The target was a DUF4261 domain-containing protein from Nitrospirota.

Target sequence: MKIRRKAAKLPPSAPPLYIVGYRSSPPPPEELAIWFNLEYGGPLRLQADPGPSLGGSSQLRAAHGPWEAAIRLLLPAADAEAWQESLAWGHPNAGQVLLMRTSPSKAIDLVLHAARLARGLTLLTGGTAYDLRTQTYLNPSDWQDRPLTQFAACDHMTVEQSDADEAGRERFYTKGLAKFGLDELEVFRPMGLPGRPTSERLTDIAEMIIRLGQSPKVGASLTVPDIGLTLSITKHRTVPAAEGPVAFREVAW

Starting minibinder: GVRRMPPKGSRQRRRMAEDYDYDALRRASDRLAAYVEENFGDFNEWADYVFDPEARRAWLARR

The predicted pose of the binder on its target:
């Protein structure tokens, strides 16, 4: 157990983080670049970055324009047995590939770049991606439904629904907006209403806020132009979570 | 909180039902989260361990 200094906590950005488990050998980096260039236009620039590693694996930096992601092939290690076991869900000879943004300058394009790399790694290996920010599994068939030719917020986030609270309200909340350096959204609705319309509206609100590029202040009133929905930002709170502290803005309409 | 399943009837839900056991995937996700919480605190600190050589050296020295 190590005591860590609690730094002055700005809301933590949670850059895209993917794990890809696969059954075969990872693709040569050139194959990833060729695939990427054909799919999205190039050049994807790849640089090997041999640094200290978890058991000797190297880091590959993959850049497209100013957007850079790190890819690390994780090999099994004795000190990570439980970690490996948690990720070995049905993929013999599984390797793990992590994508992480180190210095984002435009959150939308970086998030898209990371997702495109995860898509390529999944499709080229026939493996499965796990998005740690949304806690979503993405098989090759899922990625085929997400071509990522242009940005869409629904490709990078989910809406979750929790059980009713003691006041009889159901909570709907987003996961994944932290990838964009934004607070997550939540709304509390009376029990018994259909969940799908609430989830769809929360996704539309998230799309607008992502494109605005900043979390609206408490007290703000906003209108989603495409559907004419007017909403207000009513509260802000931060809660602990497995992915680190998560900030929420409550919306109401 | 409980990890969310894709909506019933969605394309993602149908494809996952064809390819993988959702309960097994959920259990693996829960084990990963527990491992990360116990050893690193959260996924951000775990990611620092994975990608930042200085953070990794510091973590190894504490173990």
């Amino acid at each position: 157990m190590k005591i860590r200094r609690k730094a002055a906590k700005l809301p933590p950005s949670a850059p895209p983080l993917y794990i890809v488990g696969y059954r075969s050998s990872p693709p040569p980096p050139e194959e990833l670049a060729i695939w990427f260039n054909l799919e999205y236009g190039g050049p994807l620039r790849l640089q090997a970055d041999p640094g200290p590693s978890l058991g000797g694996s190297s880091q590959l930096r993959a850049a497209h324009g100013p957007w850079e992601a790190a890819i690390r092939l994780l090999l099994p290690a004795a000190d990570a047995e439980a970690w490996q076991e948690s990720l070995a869900w049905g993929h013999p000879n599984a390797g793990q590939v992590l994508l992480m943004r180190t210095s984002p300058s435009k959150a939308i394009d970086l998030v898209l770049h990371a997702a495109r790399l995860a898509r390529g790694l999944t499709l080229l290996t026939g493996g499965t991606a796990y998005d740690l920010r949304t806690q979503t599994y993405l098989n090759p068939s899922d990625w085929q439904d997400r071509p990522l030719t242009q940005f869409a917020a629904c490709d990078h986030m989910t809406v979750e629904q929790s059980d009713a609270d003691e006041a009889g309200r159901e909570r709907f909340y987003t996961k994944g907006l932290a990838k964009f350096g934004l607070d997550e959204l939540e709304v509390f609705r009376p029990m018994g209403l259909p969940g799908r319309p609430t989830s769809e509206r929360l996704t539309d609100i998230a799309e607008m806020i992502i494109r605005l590029g900043q979390s609206p202040k408490v007290g703000a009133s906003l209108t989603v132009p495409d559907i004419g929905l007017t909403l207000s930002i009513t509260k802000h709170r931060t809660v602990p979570a497995a992915e680190g502290p998560v900030a929420f803005r409550e919306v109401a309409w | 909180g409980v990890r969310r399943m894709p909506p019933k009837g969605s394309r993602q839900r149908r494809r996952m039902a064809e390819d993988y056991d959702y309960d097994a995937l959920r259990r693996a996700s829960d084990r990963l989260a527990a491992y990360v919480e116990e050893n690193f605190g959260d996924f951000n600190e775990w990611a620092d361990y994975v990608f930042d050589p200085e953070a990794r050296r510091a973590w190894l020295a504490r173990r």

All structures and effects of mutations here were inferred from computer predictions, not measured.

The first mutant was N44->L, in helix 3 of the binder, where the asparagine hydrogen-bonded to target R133. With this mutation, predicted binding was far poorer than for the starting design, which remained the template (the best design so far). No reliable bound pose emerged. Leucine is close to asparagine in size, so the likely problem was losing the amide and its hydrogen bond.

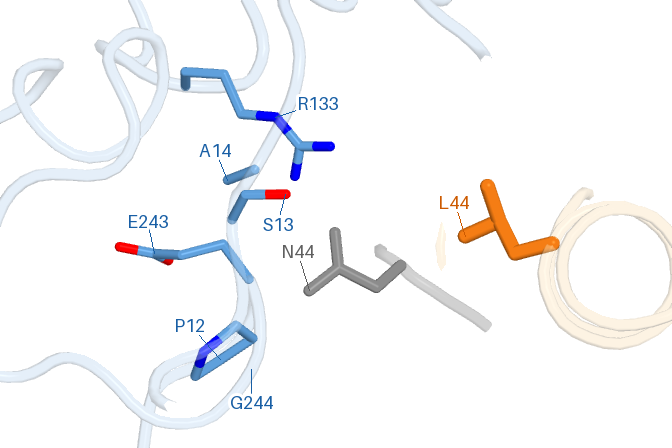
N44->L laid onto the template's pose near target S13 and R133, with the old side chain gray, the new one orange and target residues blue. Dashes in these pictures mark polar contacts in a single prediction; the text follows the consensus of the predictions, so the two can differ.

R31->L + E45->Y replaced a helix 2 arginine that rested on target S86 and a helix 3 glutamate with no consistent partner. This mutant was predicted to bind far worse and could not be placed with confidence. Both mutations traded a charge for a more hydrophobic group, but the contacts did not reveal which one hurt.

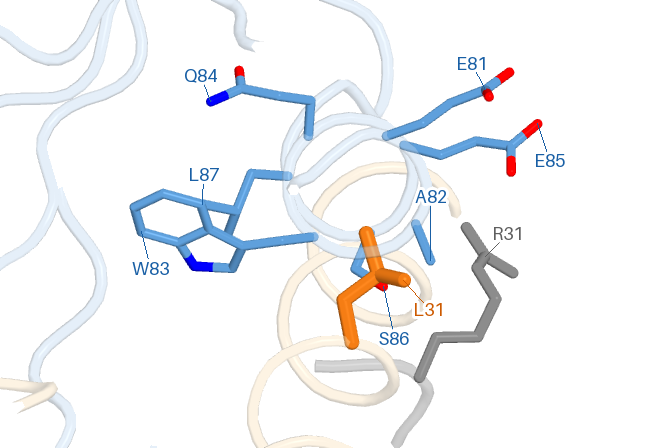
R31->L laid onto the template's pose, beside target E85, S86 and L87.

In R13->D + L32->F, the helix 1 arginine had no steady contact, while the helix 2 leucine touched target L87 and Y130 and made a backbone hydrogen bond to S86. The pair left the modelled hold on the target tighter, and this mutant became the template. D13 formed a salt bridge with target R196, and F32 lay against target I19, S86, Y130 and L132. The pose shifted: binder G1 and R3 gained backbone hydrogen bonds with target D163 and Q161, while binder Y20, A28 and S29 lost some packing. A complementary charge and a larger ring in a hydrophobic patch were both plausible contributors, though neither was tested alone.

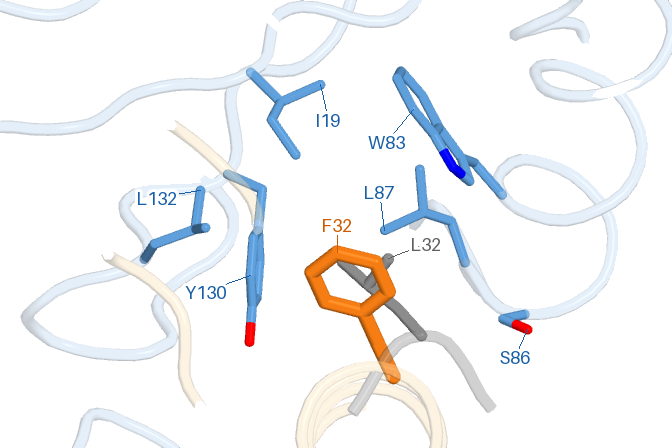
L32->F among target I19, W83, S86, Y130 and L132.

A47->V enlarged a helix 3 alanine that sat against target L17. It weakened predicted binding and was dropped. The valine still touched target L17 and also reached R101, while binder R4 ended up near the like-charged target K175. Tight space or valine's lower helix propensity might explain the loss.

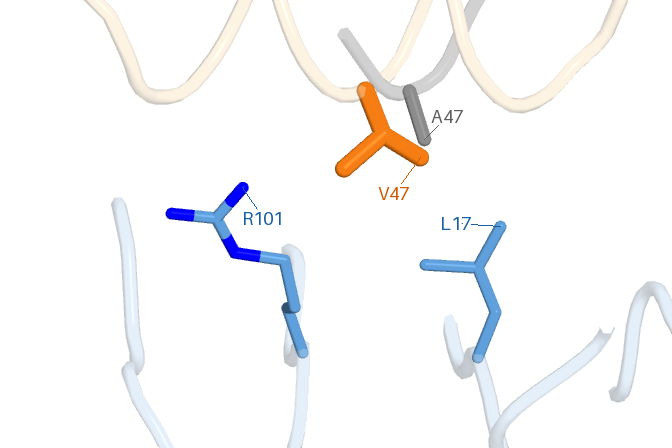
A47->V with target L17 and R101.

F43->Y + A47->Q changed the same alanine along with a phenylalanine one turn earlier, which contacted target L132 and E243. The predicted interaction suffered badly, with no dependable pose. Both mutations added bulk and polarity next to target leucines, so either could have disrupted the fit.

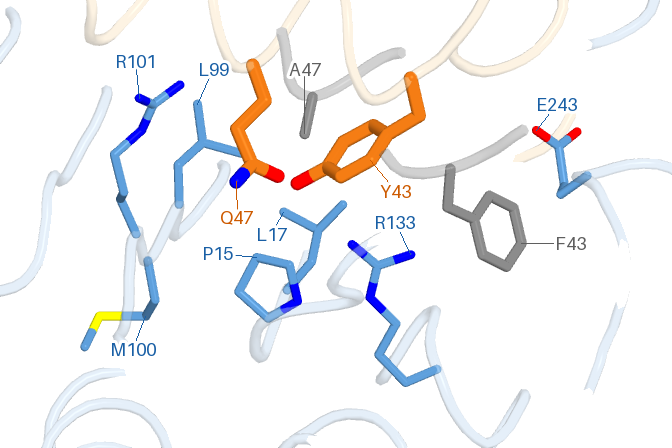
F43->Y + A47->Q near target L17, R101, R133 and E243.

W46->Y + F51->Y altered two helix 3 aromatics. W46 touched target I19, L99 and L132, and F51 nestled among target Q59, A70, R72, L99, M100 and R101. With both mutations made, binding was expected to be far poorer. No convincing complex formed. A hydroxyl is costly to bury without a partner, which could have applied at either site.

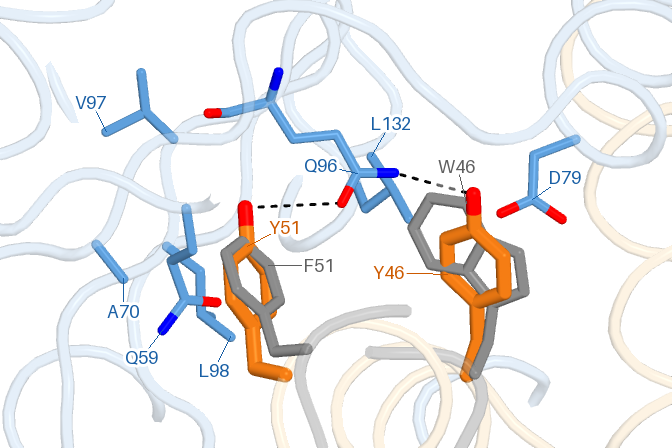
W46->Y + F51->Y with target Q59, A70, D79 and L132.

V50->R replaced a helix 3 valine that leaned on target L99 and hydrogen-bonded through its backbone to target R72. The mutant bound far worse in the prediction, and its position was uncertain. A long, positive side chain was probably a poor match for a hydrophobic spot beside a target arginine.

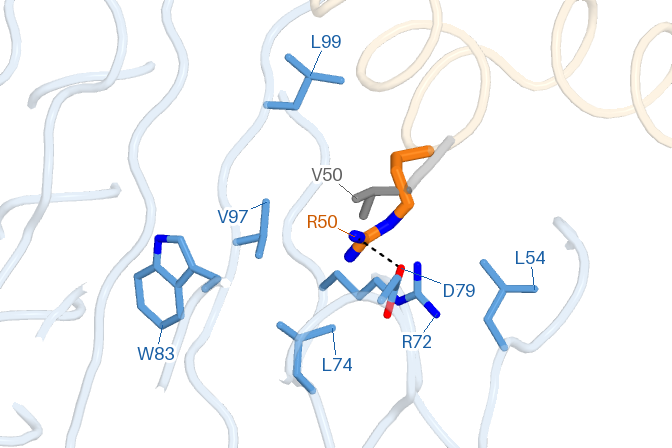
V50->R near target R72, L74, W83 and L99.

In Y35->Q + N44->I, the helix 2 tyrosine had touched target S86, and the asparagine had hydrogen-bonded to target R133 and the backbone of S13. The pair left the computed hold far looser, without a trustworthy pose. Isoleucine, like leucine, cannot make those side-chain hydrogen bonds, though losing the ring at binder position 35 may also have mattered.

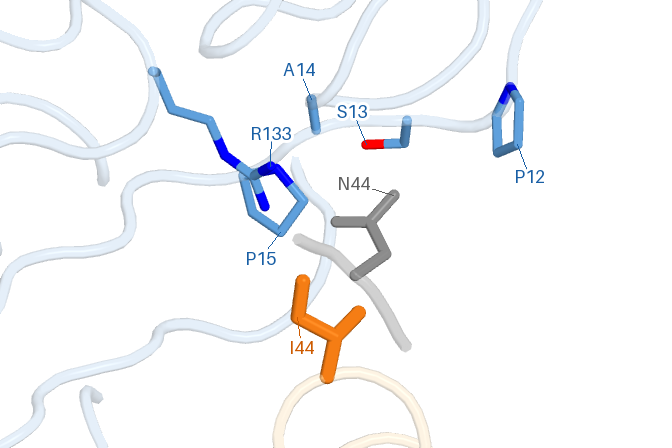
N44->I laid onto the template's pose, near target S13, P15 and R133.

G1->M added a side chain at the binder's N terminus, where the backbone hydrogen-bonded to target D163. It left predicted binding essentially unchanged, so the template stayed. M1 only grazed target S162 and D163, binder M5 lost its packing against target R196, and binder F43 picked up target Q135. The terminal hydrogen bonds seemed dispensable, or else were offset.

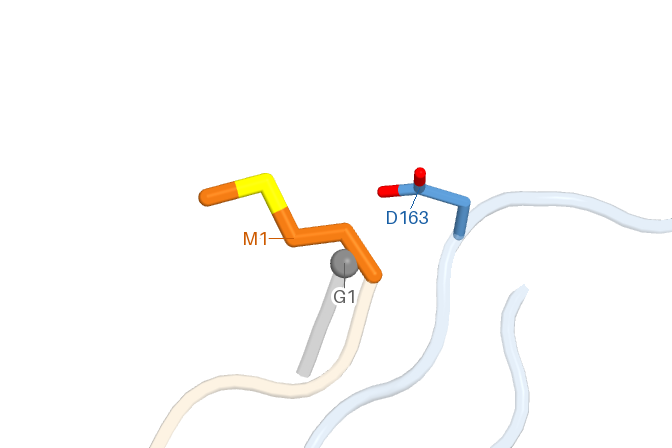
G1->M beside target D163.

F32->V + Y35->T shrank two helix 2 aromatics, both of which touched target S86, with F32 also reaching target I19, Y130 and L132. The modelled interaction suffered severely, and no clear binding mode remained. Short, beta-branched residues probably covered less of this surface and may also have destabilized the helix.

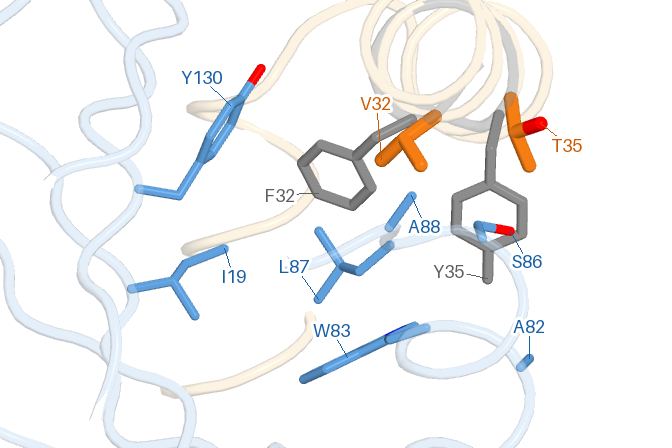
F32->V + Y35->T laid onto the template's pose, with target I19, W83, S86 and Y130.

Y35->D changed only the tyrosine next to target S86. With aspartate there, binding was predicted to be far poorer, and the binder could not be placed reliably. This showed that position 35 mattered on its own. The failed glutamine, threonine and aspartate mutants all lacked its ring, suggesting that a broad side chain was needed against this target helix.

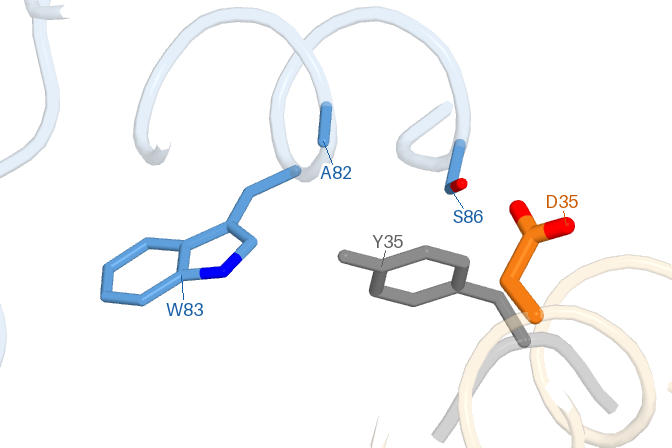
Y35->D laid onto the template's pose, facing target A82, W83 and S86.

W46->F put a smaller ring where tryptophan had contacted target I19, L99 and L132. The mutant was predicted to bind better and became the template. F46 settled against target W83 and L99, and binder A28, F43 and V50 gained packing with target Y137, Q135 and R72, respectively. A compact, fully nonpolar ring may have let the surrounding helices sit closer.

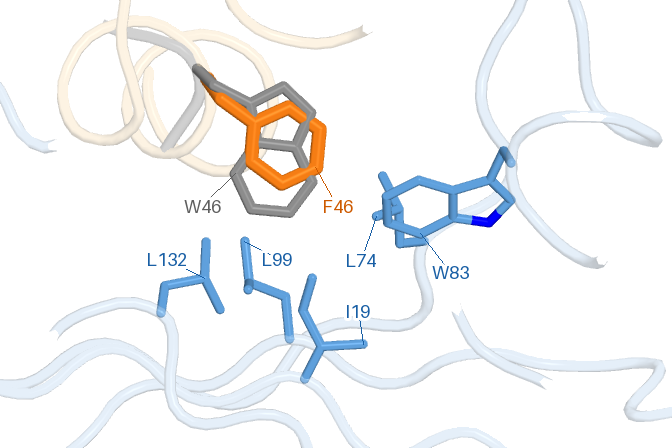
W46->F among target I19, L74, W83, L99 and L132.

R15->H + N44->Q replaced a helix 1 arginine salt-bridged to target D142 and lengthened the amide that bonded to target S13 and R133. The pair left the predicted hold looser and was not kept. H15 only brushed target D142 and D145, while Q44 retained the bond to target R133 but lost the one to S13. Contacts along the binder's N-terminal segment also rearranged. Either the missing salt bridge or the overlong amide could have been responsible.

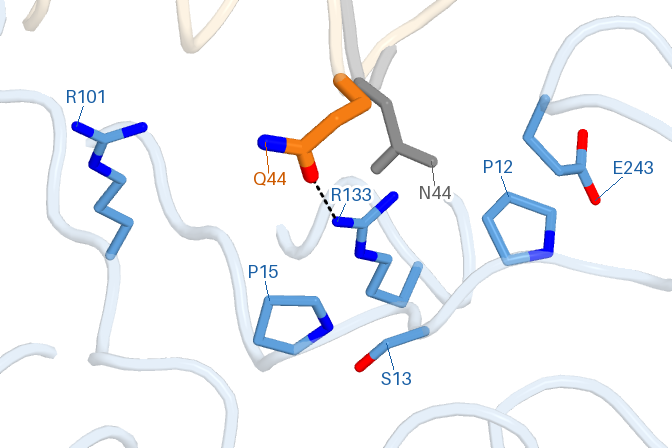
N44->Q near target S13, R101 and R133.

R11->A trimmed a helix 1 arginine that hydrogen-bonded to the backbone of target S141 and formed a salt bridge with target D145. It left computed binding about the same, and the template stayed. A11 still touched target S141 and kept a backbone hydrogen bond to D145. Binder Y35 gained target W83, while binder Q12 and A28 lost contacts with target Y137. The arginine's polar contacts apparently added little, as often happens where water competes for them.

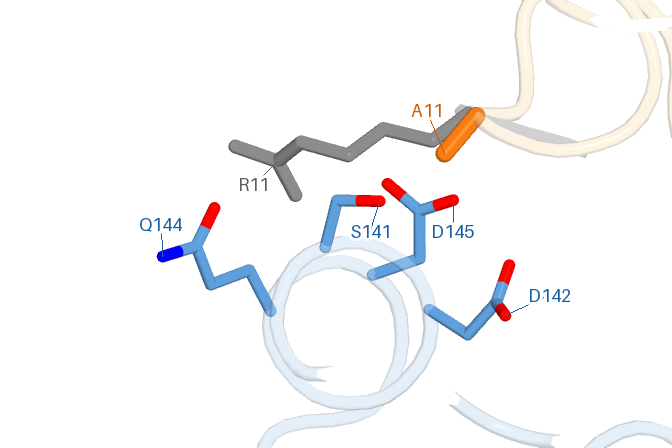
R11->A beside target S141, D142 and D145.

R31->W + F46->Y changed an arginine that by then had no steady contact, plus the ring lying against target W83 and L99. The predicted interaction suffered greatly, leaving no credible pose. Both mutants with tyrosine at binder position 46 had failed, consistent with an unwelcome hydroxyl in a hydrophobic pocket. Each carried a second mutation, however, and both mutants at position 31 had failed too.

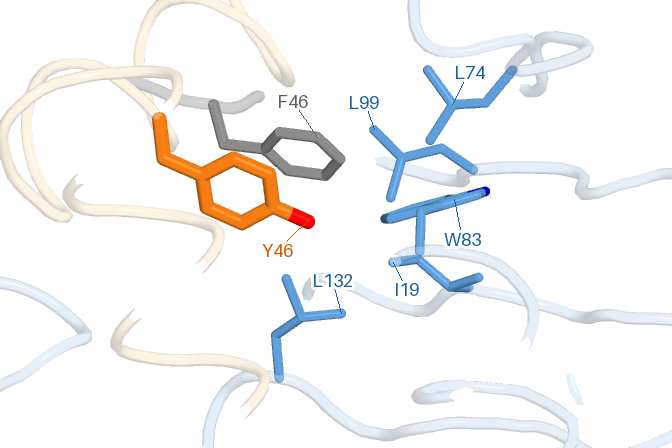
F46->Y laid onto the template's pose, among target I19, W83, L99 and L132.

In Q12->D + A47->W, the helix 1 glutamine had touched target D142 and bonded to the backbone of Y137, and the alanine had contacted target L17. With both changed, binding was expected to be far poorer, and no well-defined complex emerged. Tryptophan probably overcrowded position 47, in line with the other larger residues tried there, although an aspartate near target D142 could also have been repelled.

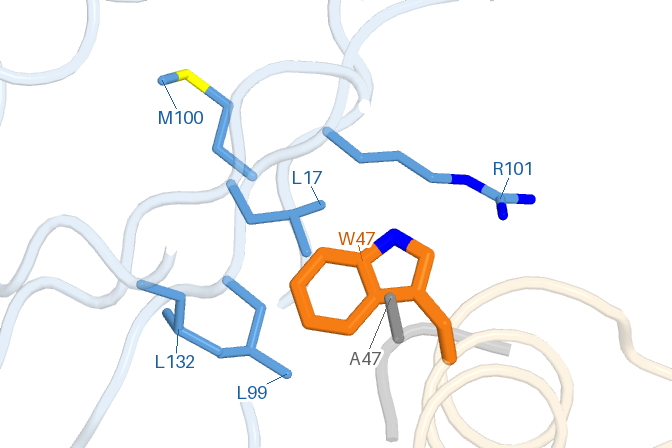
A47->W with target L17, L99, R101 and L132.

G1->R + R11->Y altered the glycine bonded to target D163 and the arginine engaging target S141 and D145. The mutant was predicted to bind about as well as the template and was not adopted. R1 kept the backbone bonds, and Y11 lay across target S141, D142 and D145, keeping its backbone bond but not the salt bridge. Both positions again looked tolerant, perhaps because backbone contacts need no particular side chain.

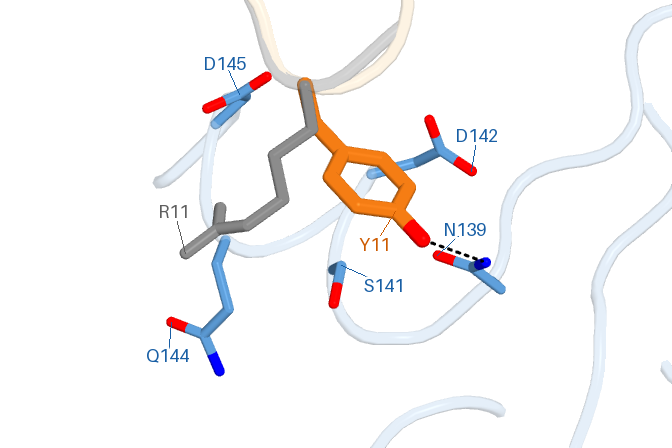
R11->Y beside target S141, D142 and D145.

R11->A + L25->E again trimmed the arginine at target S141 and D145, and replaced a helix 2 leucine that touched target Y137. The pair left the modelled hold tighter, and both mutations were kept. A11 behaved as before, while E25 contacted target W89 as well as Y137. Binder Y20 gained a hydrogen bond to target W89 and binder Y35 again reached target W83, although binder R4 lost its hydrogen bonds to target T134, Q135 and T136. Since R11->A alone had been neutral, the gain probably came from L25->E, alone or in combination. E25 formed no salt bridge, so a better fit around target W89 was the more plausible explanation.

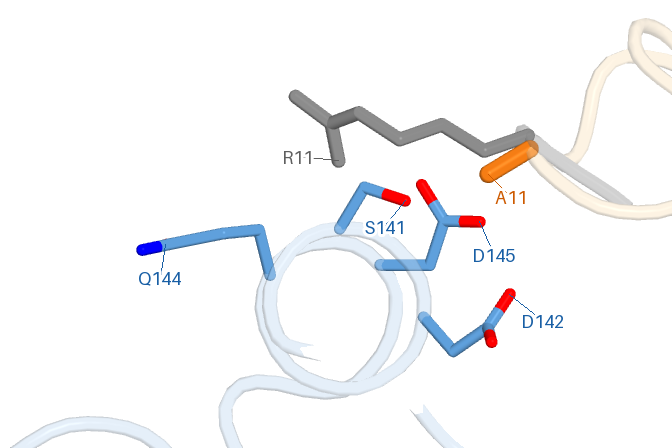
R11->A in the double mutant, with target S141, D142, Q144 and D145.

That mutant was the best overall. It carried R11->A + R13->D + L25->E + L32->F + W46->F and was predicted to bind far better than the start, with a confidently modelled interface.

Final sequence: GVRRMPPKGSAQDRRMAEDYDYDAERRASDRFAAYVEENFGDFNEFADYVFDPEARRAWLARR

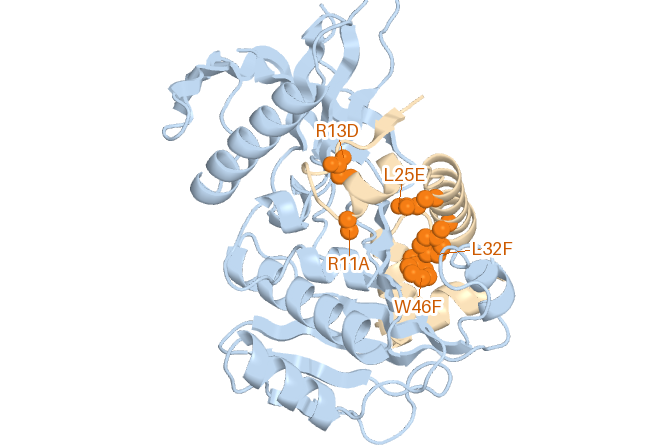
The whole final complex, with the target pale blue, the binder pale orange and side chains that differ from the start as orange spheres.

For this target, the predictions favored a hydrophobic face on binder helices 2 and 3. That meant aromatics at 32 and 35 near target W83, phenylalanine over tryptophan at 46, alanine at 47 against target L17, and valine at 50 against target L99. Binder F43 and F51 extended this face, and N44 supplied a short amide to target S13 and R133. Further out, the favored design paired D13 with target R196 and R15 with target D142, set E25 by target W89, and ran its N-terminal backbone along target V159 to D163. Binder positions 1 and 11 tolerated quite different side chains.

The clearest things to avoid in the binder were a hydrophobic replacement for N44, extra bulk at 47, arginine at 50 and aspartate at 35. Tyrosine at 43, 46 or 51, a small residue at 32 and hydrophobic residues at 31 also looked unfavorable, though those predictions came only from double mutants.